The target is a PqqD family protein from Spirosoma: MIVNQYIISPAIVCENFDNEVIIVNMSRGHYYSLRDASFTIWQGLAAGLSPENLLAYLTTTYTVEENALHQPLRYFLDQLAMEGLIIEGTPAQVDTLPAPENRQAFTSPTLEIYTDMADLLALDPIHDVSPVEGWPIKK

The starting binder is a nanobody, numbered sequentially along its chain: QVQLQESGGGLVQPGGSLRLSCAASGSISSINVMGWYRQAPGKQREPVAISSGSGYTKYAEPVKGRFTISRDNAQNKVYLQMNSLKPEDTAVYYCWLRQFRIRDLSWGQGTQVTVSS

Predicted complex (target, then binder):
């Protein structure tokens, strides 16, 4: 893995819950829910870990060989960068993450992108074809 | 079950000012965004401004420099200070709230703003 470092984009708002992080990209109007390996990778990025140190941390957290992590990790980091959630940069500090007691089963990280709020968050117009239908309503 | 109640609309002359308020009642998650939309007769709905609980704000281009959004997070209120009003600002203004964890979107019933020349 080459020497790229990432920081969390200052344009996002996020909040951690026990095993999940909710991320809102205010500039694009997208939001995301990260769980499992995706959550762990995000916590590592927020702690200032480089991709190389993320890889090492994942092998302490999950029952998976380092060789099997390279492609899934690189692909996921590329997706985060394409969404503007991380940008190239040097973290101000690197925090220590807790060592897990037991390694967990590994599932490849995925990035699910929610776009149903894009017009509202990005300040784009919304079409309304009927007064009777009212405003857009989330299911 | 969040309900939103707008207030502060009315009739005002060009160049005048109005302050809209929106109060959210009920249980609100910590990660949320509140904002304003407007719809003028015969036009599509358009965004006006948004504000996150963390202090992020963003404005639609037609209102930049004239409108200011602000929040009272303790009371779950959002405000829209509208200055230098123009006839093209005439619209029904709708408050909305997005709660991201439960993926809920709530709308107010709207308040009429009329800027007459």
């Amino acid at each position: 893995m080459i020497v790229n470092q990432y920081i969390i984009s200052p344009a996002i708002v996020c909040e951690n819950f026990d095993n999940e992080v909710i991320i809102v990209n205010m500039s694009r109007g997208h939001y995301y829910s990260l769980r499992d390996a995706s959550f762990t990778i995000w916590q590592g990025l927020a702690a200032g870990l480089s991709p190389e140190n993320l890889l090492a941390y994942l092998t302490t957290t999950y029952t998976v060989e380092e060789n099997a992590l390279h492609q899934p990790l690189r692909y996921f980091l590329d997706q985060l960068a394409m969404e503007g959630l991380i940008i190239e940069g040097t973290p101000a500090q690197v925090d220590t993450l807790p060592a897990p007691e037991n390694r967990q089963a590994f599932t490849s990280p995925t990035l699910e992108i929610y776009t149903d709020m894009a017009d509202l968050l990005a300040l784009d117009p919304i079409h309304d074809v009927s007064p009777v239908e009212g405003w857009p309503i989330k299911k | 079950q969040v309900q939103l109640q707008e207030s502060g609309g009315g009739l005002v002359q060009p160049g005048g000012s109005l302050r809209l308020s929106c109060a959210a009642s009920g249980s609100i998650s910590s990660i949320n965004v509140m904002g304003w939309y407007r719809q003028a007769p015969g036009k599509q709905r358009e965004p006006v401004a948004i504000s996150s609980g963390s202090g992020y704000t963003k404005y639609a281009e037609p209102v930049k420099g004239r409108f200011t959004i602000s929040r009272d997070n303790a009371q779950n209120k959002v405000y829209l200070q509208m200055n230098s009003l123009k006839p093209e600002d005439t619209a029904v203004y709708y408050c909305w709230l997005r709660q991201f964890r439960i993926r809920d979107l709530s709308w107010g019933q709207g308040t009429q703003v009329t800027v007459s020349s």

All structures and binding effects described here are computed predictions, and none has been measured.

The first candidate combines Lys58→Ile in CDR2 with Leu105→Glu in CDR3. Its interface with the target is plausibly less stable, so the starting design stays. Lys58 had hydrogen-bonded to the backbone of target Met26 and touched Leu123, while Leu105 lay against target Met117 and Leu120. The variant cannot be placed reliably, but isoleucine cannot make that side-chain bond, and glutamate probably suits those nonpolar neighbors poorly.

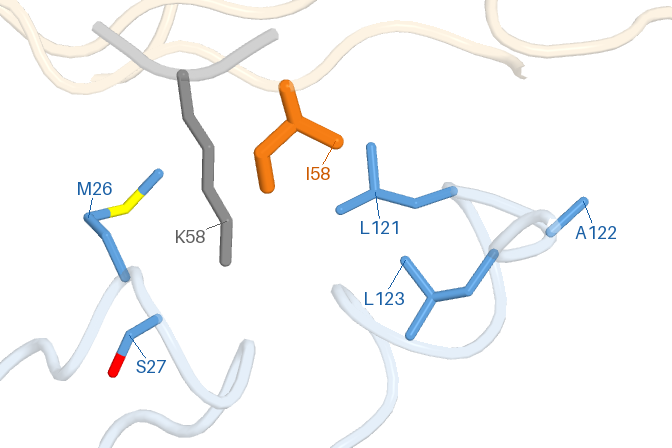
Lys58→Ile beside target Met26, Ala122 and Leu123, with the old side chain gray, the new one orange and target residues blue. Only one of the repeated predictions is pictured each time, with dashes for its possible hydrogen bonds; only those that persist from model to model count as bonds in the text.

The variant with Phe100→Gln and Arg103→Ile, both in CDR3, is likely to bind far less avidly than the starting design. Phe100 had covered target Val24, Tyr31 and Leu121, and Arg103 had rested on target Tyr114. No dependable binding geometry emerges. A polar amide on that hydrophobic patch could be responsible, as could the loss of arginine's reach.

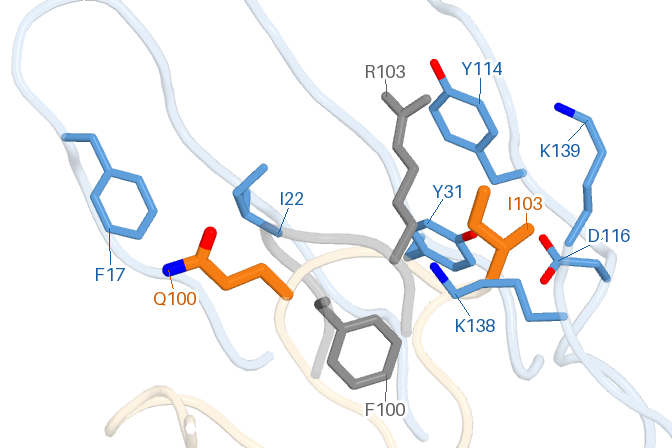
Phe100→Gln and Arg103→Ile, overlaid on the earlier pose, near target Ile22, Tyr31 and Tyr114.

With Trp96→Ser and Arg103→Gly in CDR3, predicted recognition of the target is poorer than in the starting design. The original side chains met target Leu120 and Tyr114, respectively. The new arrangement is uncertain, but both replacements are probably too small to fill the vacated space.

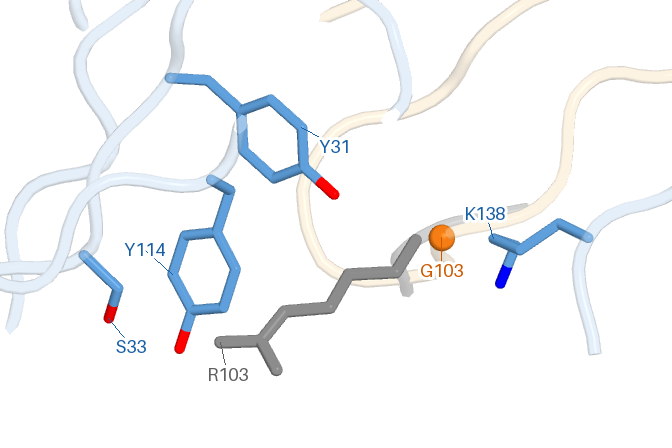
Arg103→Gly, overlaid on the earlier pose, near target Tyr31 and Tyr114.

In this model, Ile50→Val in CDR2 and Arg98→Phe in CDR3 appear to leave the binder far better at binding, and both are carried forward. Val50 keeps target Met26 and Leu123 but lets go of Leu121. Arg98 had a hydrogen bond to target Tyr31, a salt bridge to Asp116 and contact with Met117; Phe98 instead lies against Tyr31 and Met117. Burying a ring there may be worth more than polar bonds that compete with water, although neither substitution is tested alone.

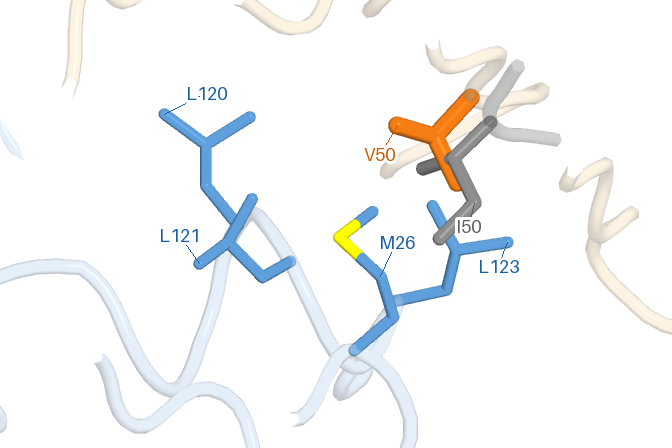
Ile50→Val among target Met26, Leu120, Leu121 and Leu123.

After Arg101→Gly and Arg103→Pro in CDR3, the interface is plausibly much less stable than in the best design so far. Arg101 had touched target Phe17 and Ile22 and formed a salt bridge with Glu20, while Arg103 lay along target Tyr31 and Tyr114. The model finds no trustworthy placement. Removing the long side chains probably sacrifices this coverage, and glycine and proline may also reshape the loop.

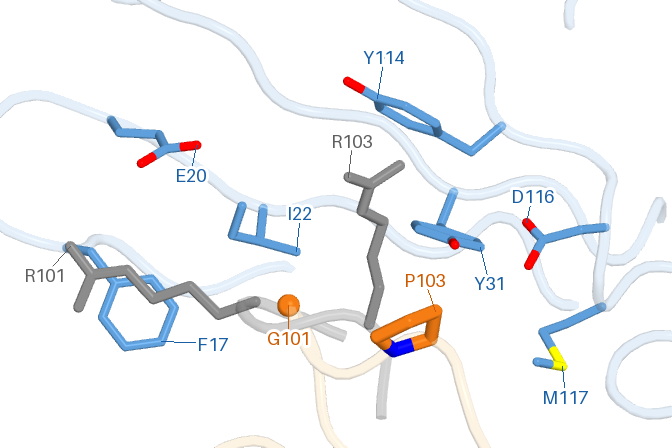
Arg101→Gly and Arg103→Pro near target Phe17, Glu20, Tyr31 and Tyr114.

The variant with Ser30→Val in CDR1 and Tyr56→Val in CDR2 is likely to bind about as well as the best design so far, and is not kept. Val30 trades a hydrogen bond to target Glu15 for simple contact, and Val56 touches target Met26 as the tyrosine did. Neither the hydroxyl nor the ring seems essential.

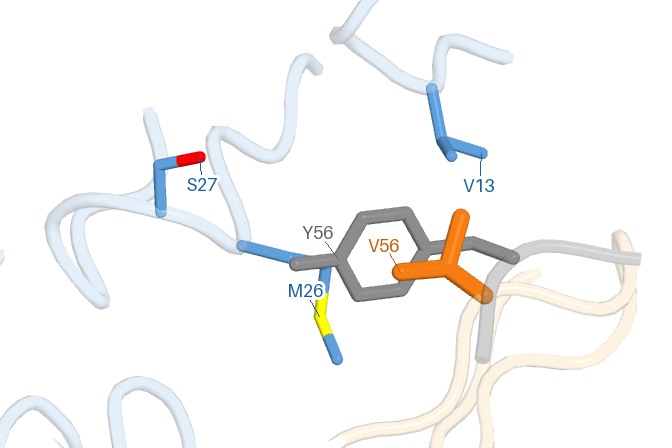
Tyr56→Val near target Val13, Met26 and Ser27.

With Ser52→Asp and Ser54→Asn in CDR2, predicted recognition improves over the best design so far, and both substitutions are retained. Ser52 had no steady partner, whereas Asp52 reaches target Met26. Asn54 only grazes target Val13, which Ser54 had contacted, but binder Ile31 now meets that valine. These small shifts do not clearly explain the gain.

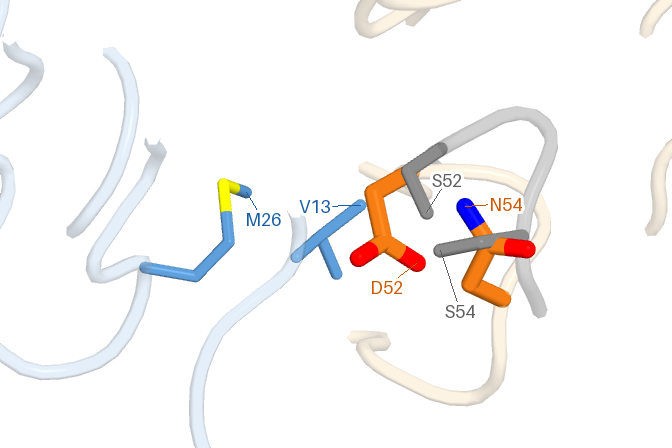
Ser52→Asp and Ser54→Asn beside target Val13 and Met26.

In this model, Ile31→Met in CDR1 and Phe98→Met in CDR3 appear to leave the binder worse at binding, so the design is unchanged. Binder Met31 keeps isoleucine's partners, target Val13, Cys14, Glu15, Phe17, Ile22 and Val24, and Met98 still meets target Tyr31 and Met117. The contacts alone reveal little; flexible methionines may fit less snugly than the more rigid side chains they replace.

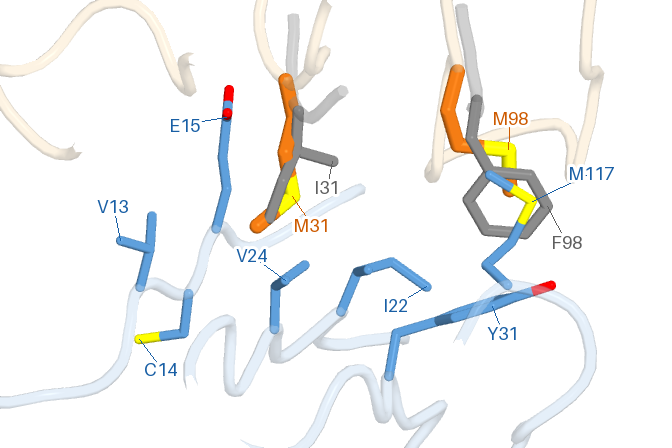
Ile31→Met and Phe98→Met with target Val13, Ile22, Val24, Tyr31 and Met117.

After Tyr56→His in CDR2 and Phe100→Pro in CDR3, the interface is plausibly more stable, making this the best design so far. Tyr56 had touched target Met26 and hydrogen-bonded to the Leu121 backbone; His56 instead bonds to the backbone of target Pro10 and touches Ala11. Pro100 keeps target Val24 and Tyr31 while exchanging Leu121 for Ile22. Proline may steady the loop while remaining nonpolar, though the credit belongs to the pair.

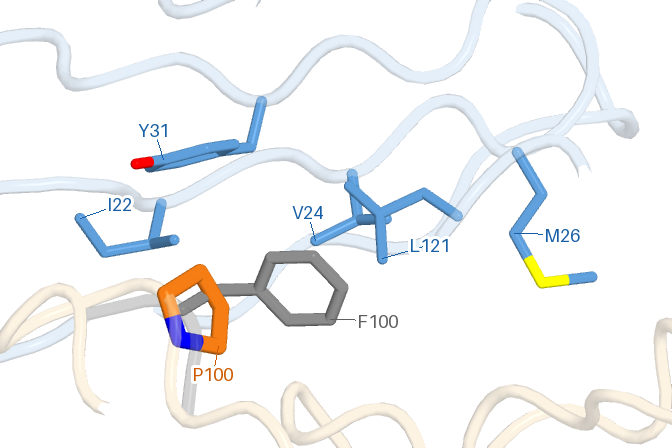
Phe100→Pro near target Ile22, Val24, Tyr31 and Leu121.

The variant with Ser29→Phe in CDR1 and His56→Tyr in CDR2 is likely to bind about as well as the best design so far, which stays. Phe29 loses serine's hydrogen bond to target Glu15 and scarcely reaches it. Tyr56 leaves target Pro10 and Ala11 to return to Met26. Unless the effects cancel, position 56 is served about equally by either set of partners.

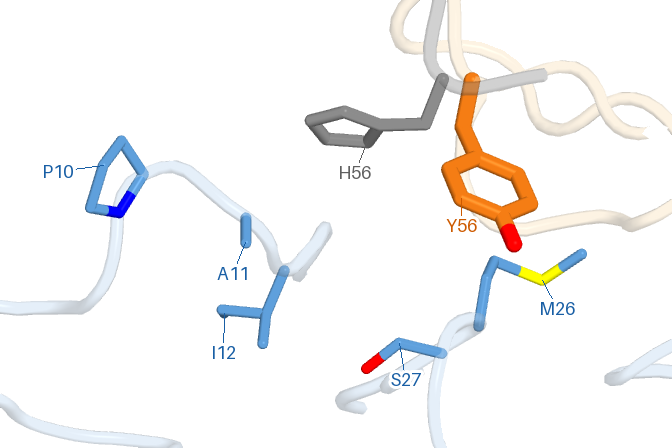
His56→Tyr near target Pro10, Ala11 and Met26.

With Pro100→Phe and Leu105→Glu in CDR3, predicted recognition is far poorer than in the best design so far. Phe100 gives up target Ile22 and adds Met26 and Leu121. Glu105 abandons target Met117 and Leu120 for a salt bridge with Lys138, and the binder shifts on the target. Phenylalanine served at position 100 in earlier designs, while Glu105 has now appeared in two losing candidates, so suspicion falls more on the glutamate.

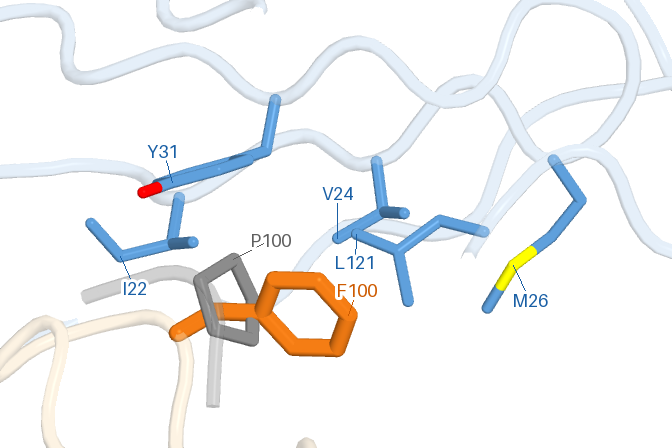
Pro100→Phe near target Ile22, Val24, Met26, Tyr31 and Leu121.

In this model, Ile31→Tyr in CDR1 and Val50→Trp in CDR2 appear to leave the binder far worse at binding, and neither is kept. The new tyrosine retains only target Glu15 and Phe17, losing the rest of isoleucine's patch and its backbone hydrogen bond to Glu15. Trp50 keeps target Met26 and Leu123 and adds a bond to the Leu121 backbone. The tyrosine is probably too bulky to settle where isoleucine did, though tryptophan may contribute to the loss.

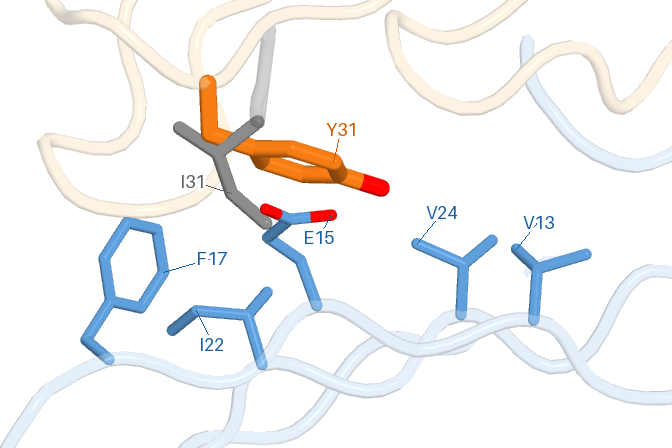
Ile31→Tyr, with the old binder overlaid on the new pose, near target Val13, Glu15, Phe17, Ile22 and Val24.

After Ser30→Arg in CDR1 and Arg103→Lys in CDR3, the interface is plausibly as stable as before, and the pair is not adopted. Arg30 hydrogen-bonds to the backbone of target Cys14, where serine bonded to Glu15. Lys103 loses arginine's hydrogen bond to target Tyr31 and salt bridge to Asp116, yet still lies along Tyr31 and Tyr114. A long, positively charged side chain may matter more here than those particular bonds.

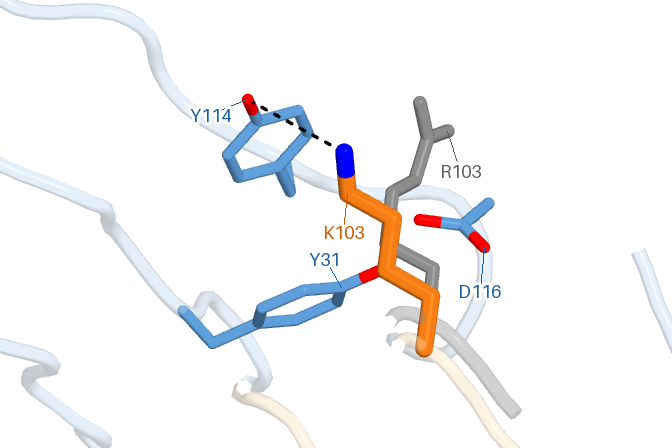
Arg103→Lys beside target Tyr31, Tyr114 and Asp116.

The variant with Val33→Tyr in CDR1 and Phe98→Glu in CDR3 is likely to bind far less avidly than the best design so far, and is set aside. Tyr33 keeps valine's contacts with target Val24 and Leu121 and adds Met26, including a hydrogen bond to its backbone. Glu98 holds only target Met117, losing Tyr31 and Leu121. A carboxylate on this nonpolar surface is a likely liability, although crowding by the tyrosine cannot be excluded.

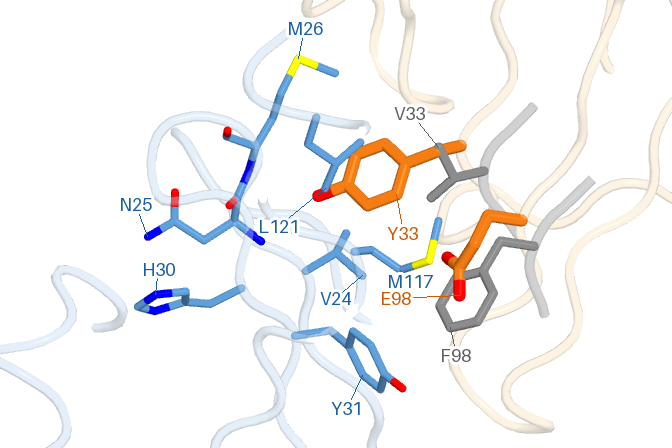
Val33→Tyr and Phe98→Glu with target Val24, Met26, Tyr31, Met117 and Leu121.

With Ile31→Arg in CDR1 and Arg103→Ile in CDR3, predicted recognition is far poorer than in the best design so far. No credible complex emerges to show the new contacts. Arginine would bring charge to the largely hydrophobic patch around target Val13, Ile22 and Val24, while isoleucine may be too short to follow target Tyr31 and Tyr114 and cannot pair with Asp116.

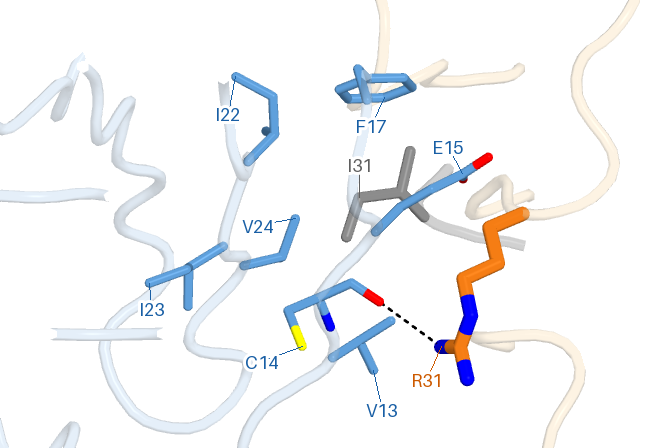
Ile31→Arg near target Val13, Glu15, Phe17, Ile22 and Val24.

In this model, Phe98→Leu and Leu105→Tyr in CDR3 appear to leave the binder worse at binding, and are not retained. Leu98 keeps target Met117 and Leu121 but loses Tyr31. Tyr105 keeps target Met117 and trades Leu120 for contacts and hydrogen bonds with Ile137 and Lys138. The added bonds apparently do not repay the lost hydrophobic contact.

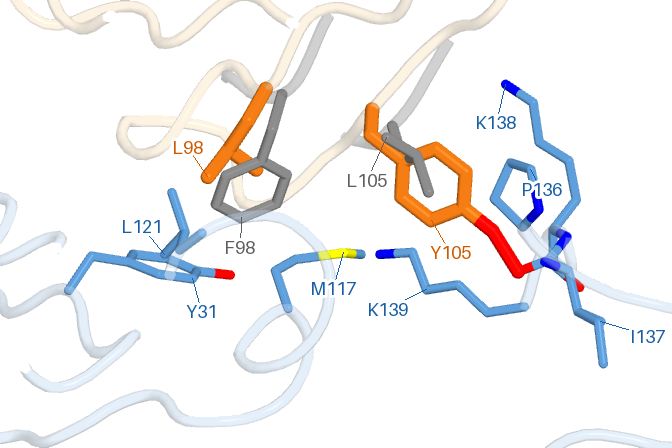
Phe98→Leu and Leu105→Tyr with target Tyr31, Met117, Leu121, Ile137 and Lys138.

The best design overall is the ninth candidate, carrying Ile50→Val, Ser52→Asp, Ser54→Asn, Tyr56→His, Arg98→Phe and Phe100→Pro. It has a confidently modelled interface and is predicted to bind far better than the starting design.

Its sequence is: QVQLQESGGGLVQPGGSLRLSCAASGSISSINVMGWYRQAPGKQREPVAVSDGNGHTKYAEPVKGRFTISRDNAQNKVYLQMNSLKPEDTAVYYCWLFQPRIRDLSWGQGTQVTVSS

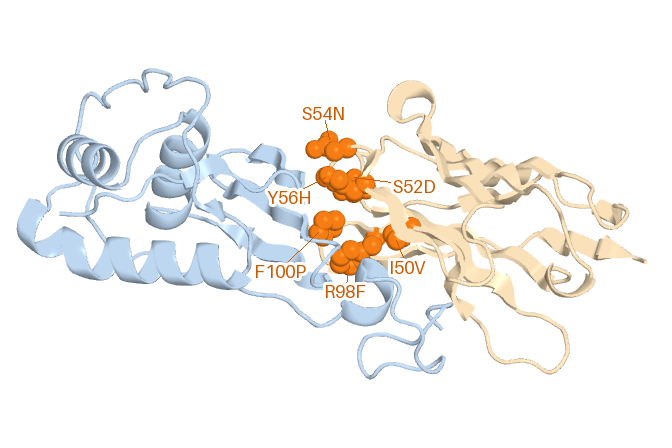
The final complex, with the target pale blue, the binder pale orange and side chains that differ from the start as orange spheres.

For this target, the predictions favor closely fitted hydrophobic side chains, with the caution that every substitution was tested in a pair. The binder's CDR1 does best with isoleucine at position 31, against target Val13, Phe17, Ile22 and Val24. In CDR3, the favored residues are phenylalanine at 98 for target Tyr31, Met117 and Leu121, proline at 100 for target Ile22, Val24 and Tyr31, and leucine at 105 for target Met117 and Leu120. Compact valines suit binder positions 33 and 50, while binder Trp96 and the framework residues Tyr37 and Trp107 cover target Leu120.

Long, basic side chains are favored at binder position 101, beside target Phe17, and at 103, along target Tyr31 and Tyr114. Asp52 and Asn54 are favored as a pair, and binder positions 29, 30 and 56 appear tolerant. The predictions argue against charge at binder positions 31, 98 and 105, bulky rings at 31, 33 and 50, short side chains at 103, and giving up hydrophobic contact merely to gain a hydrogen bond or salt bridge.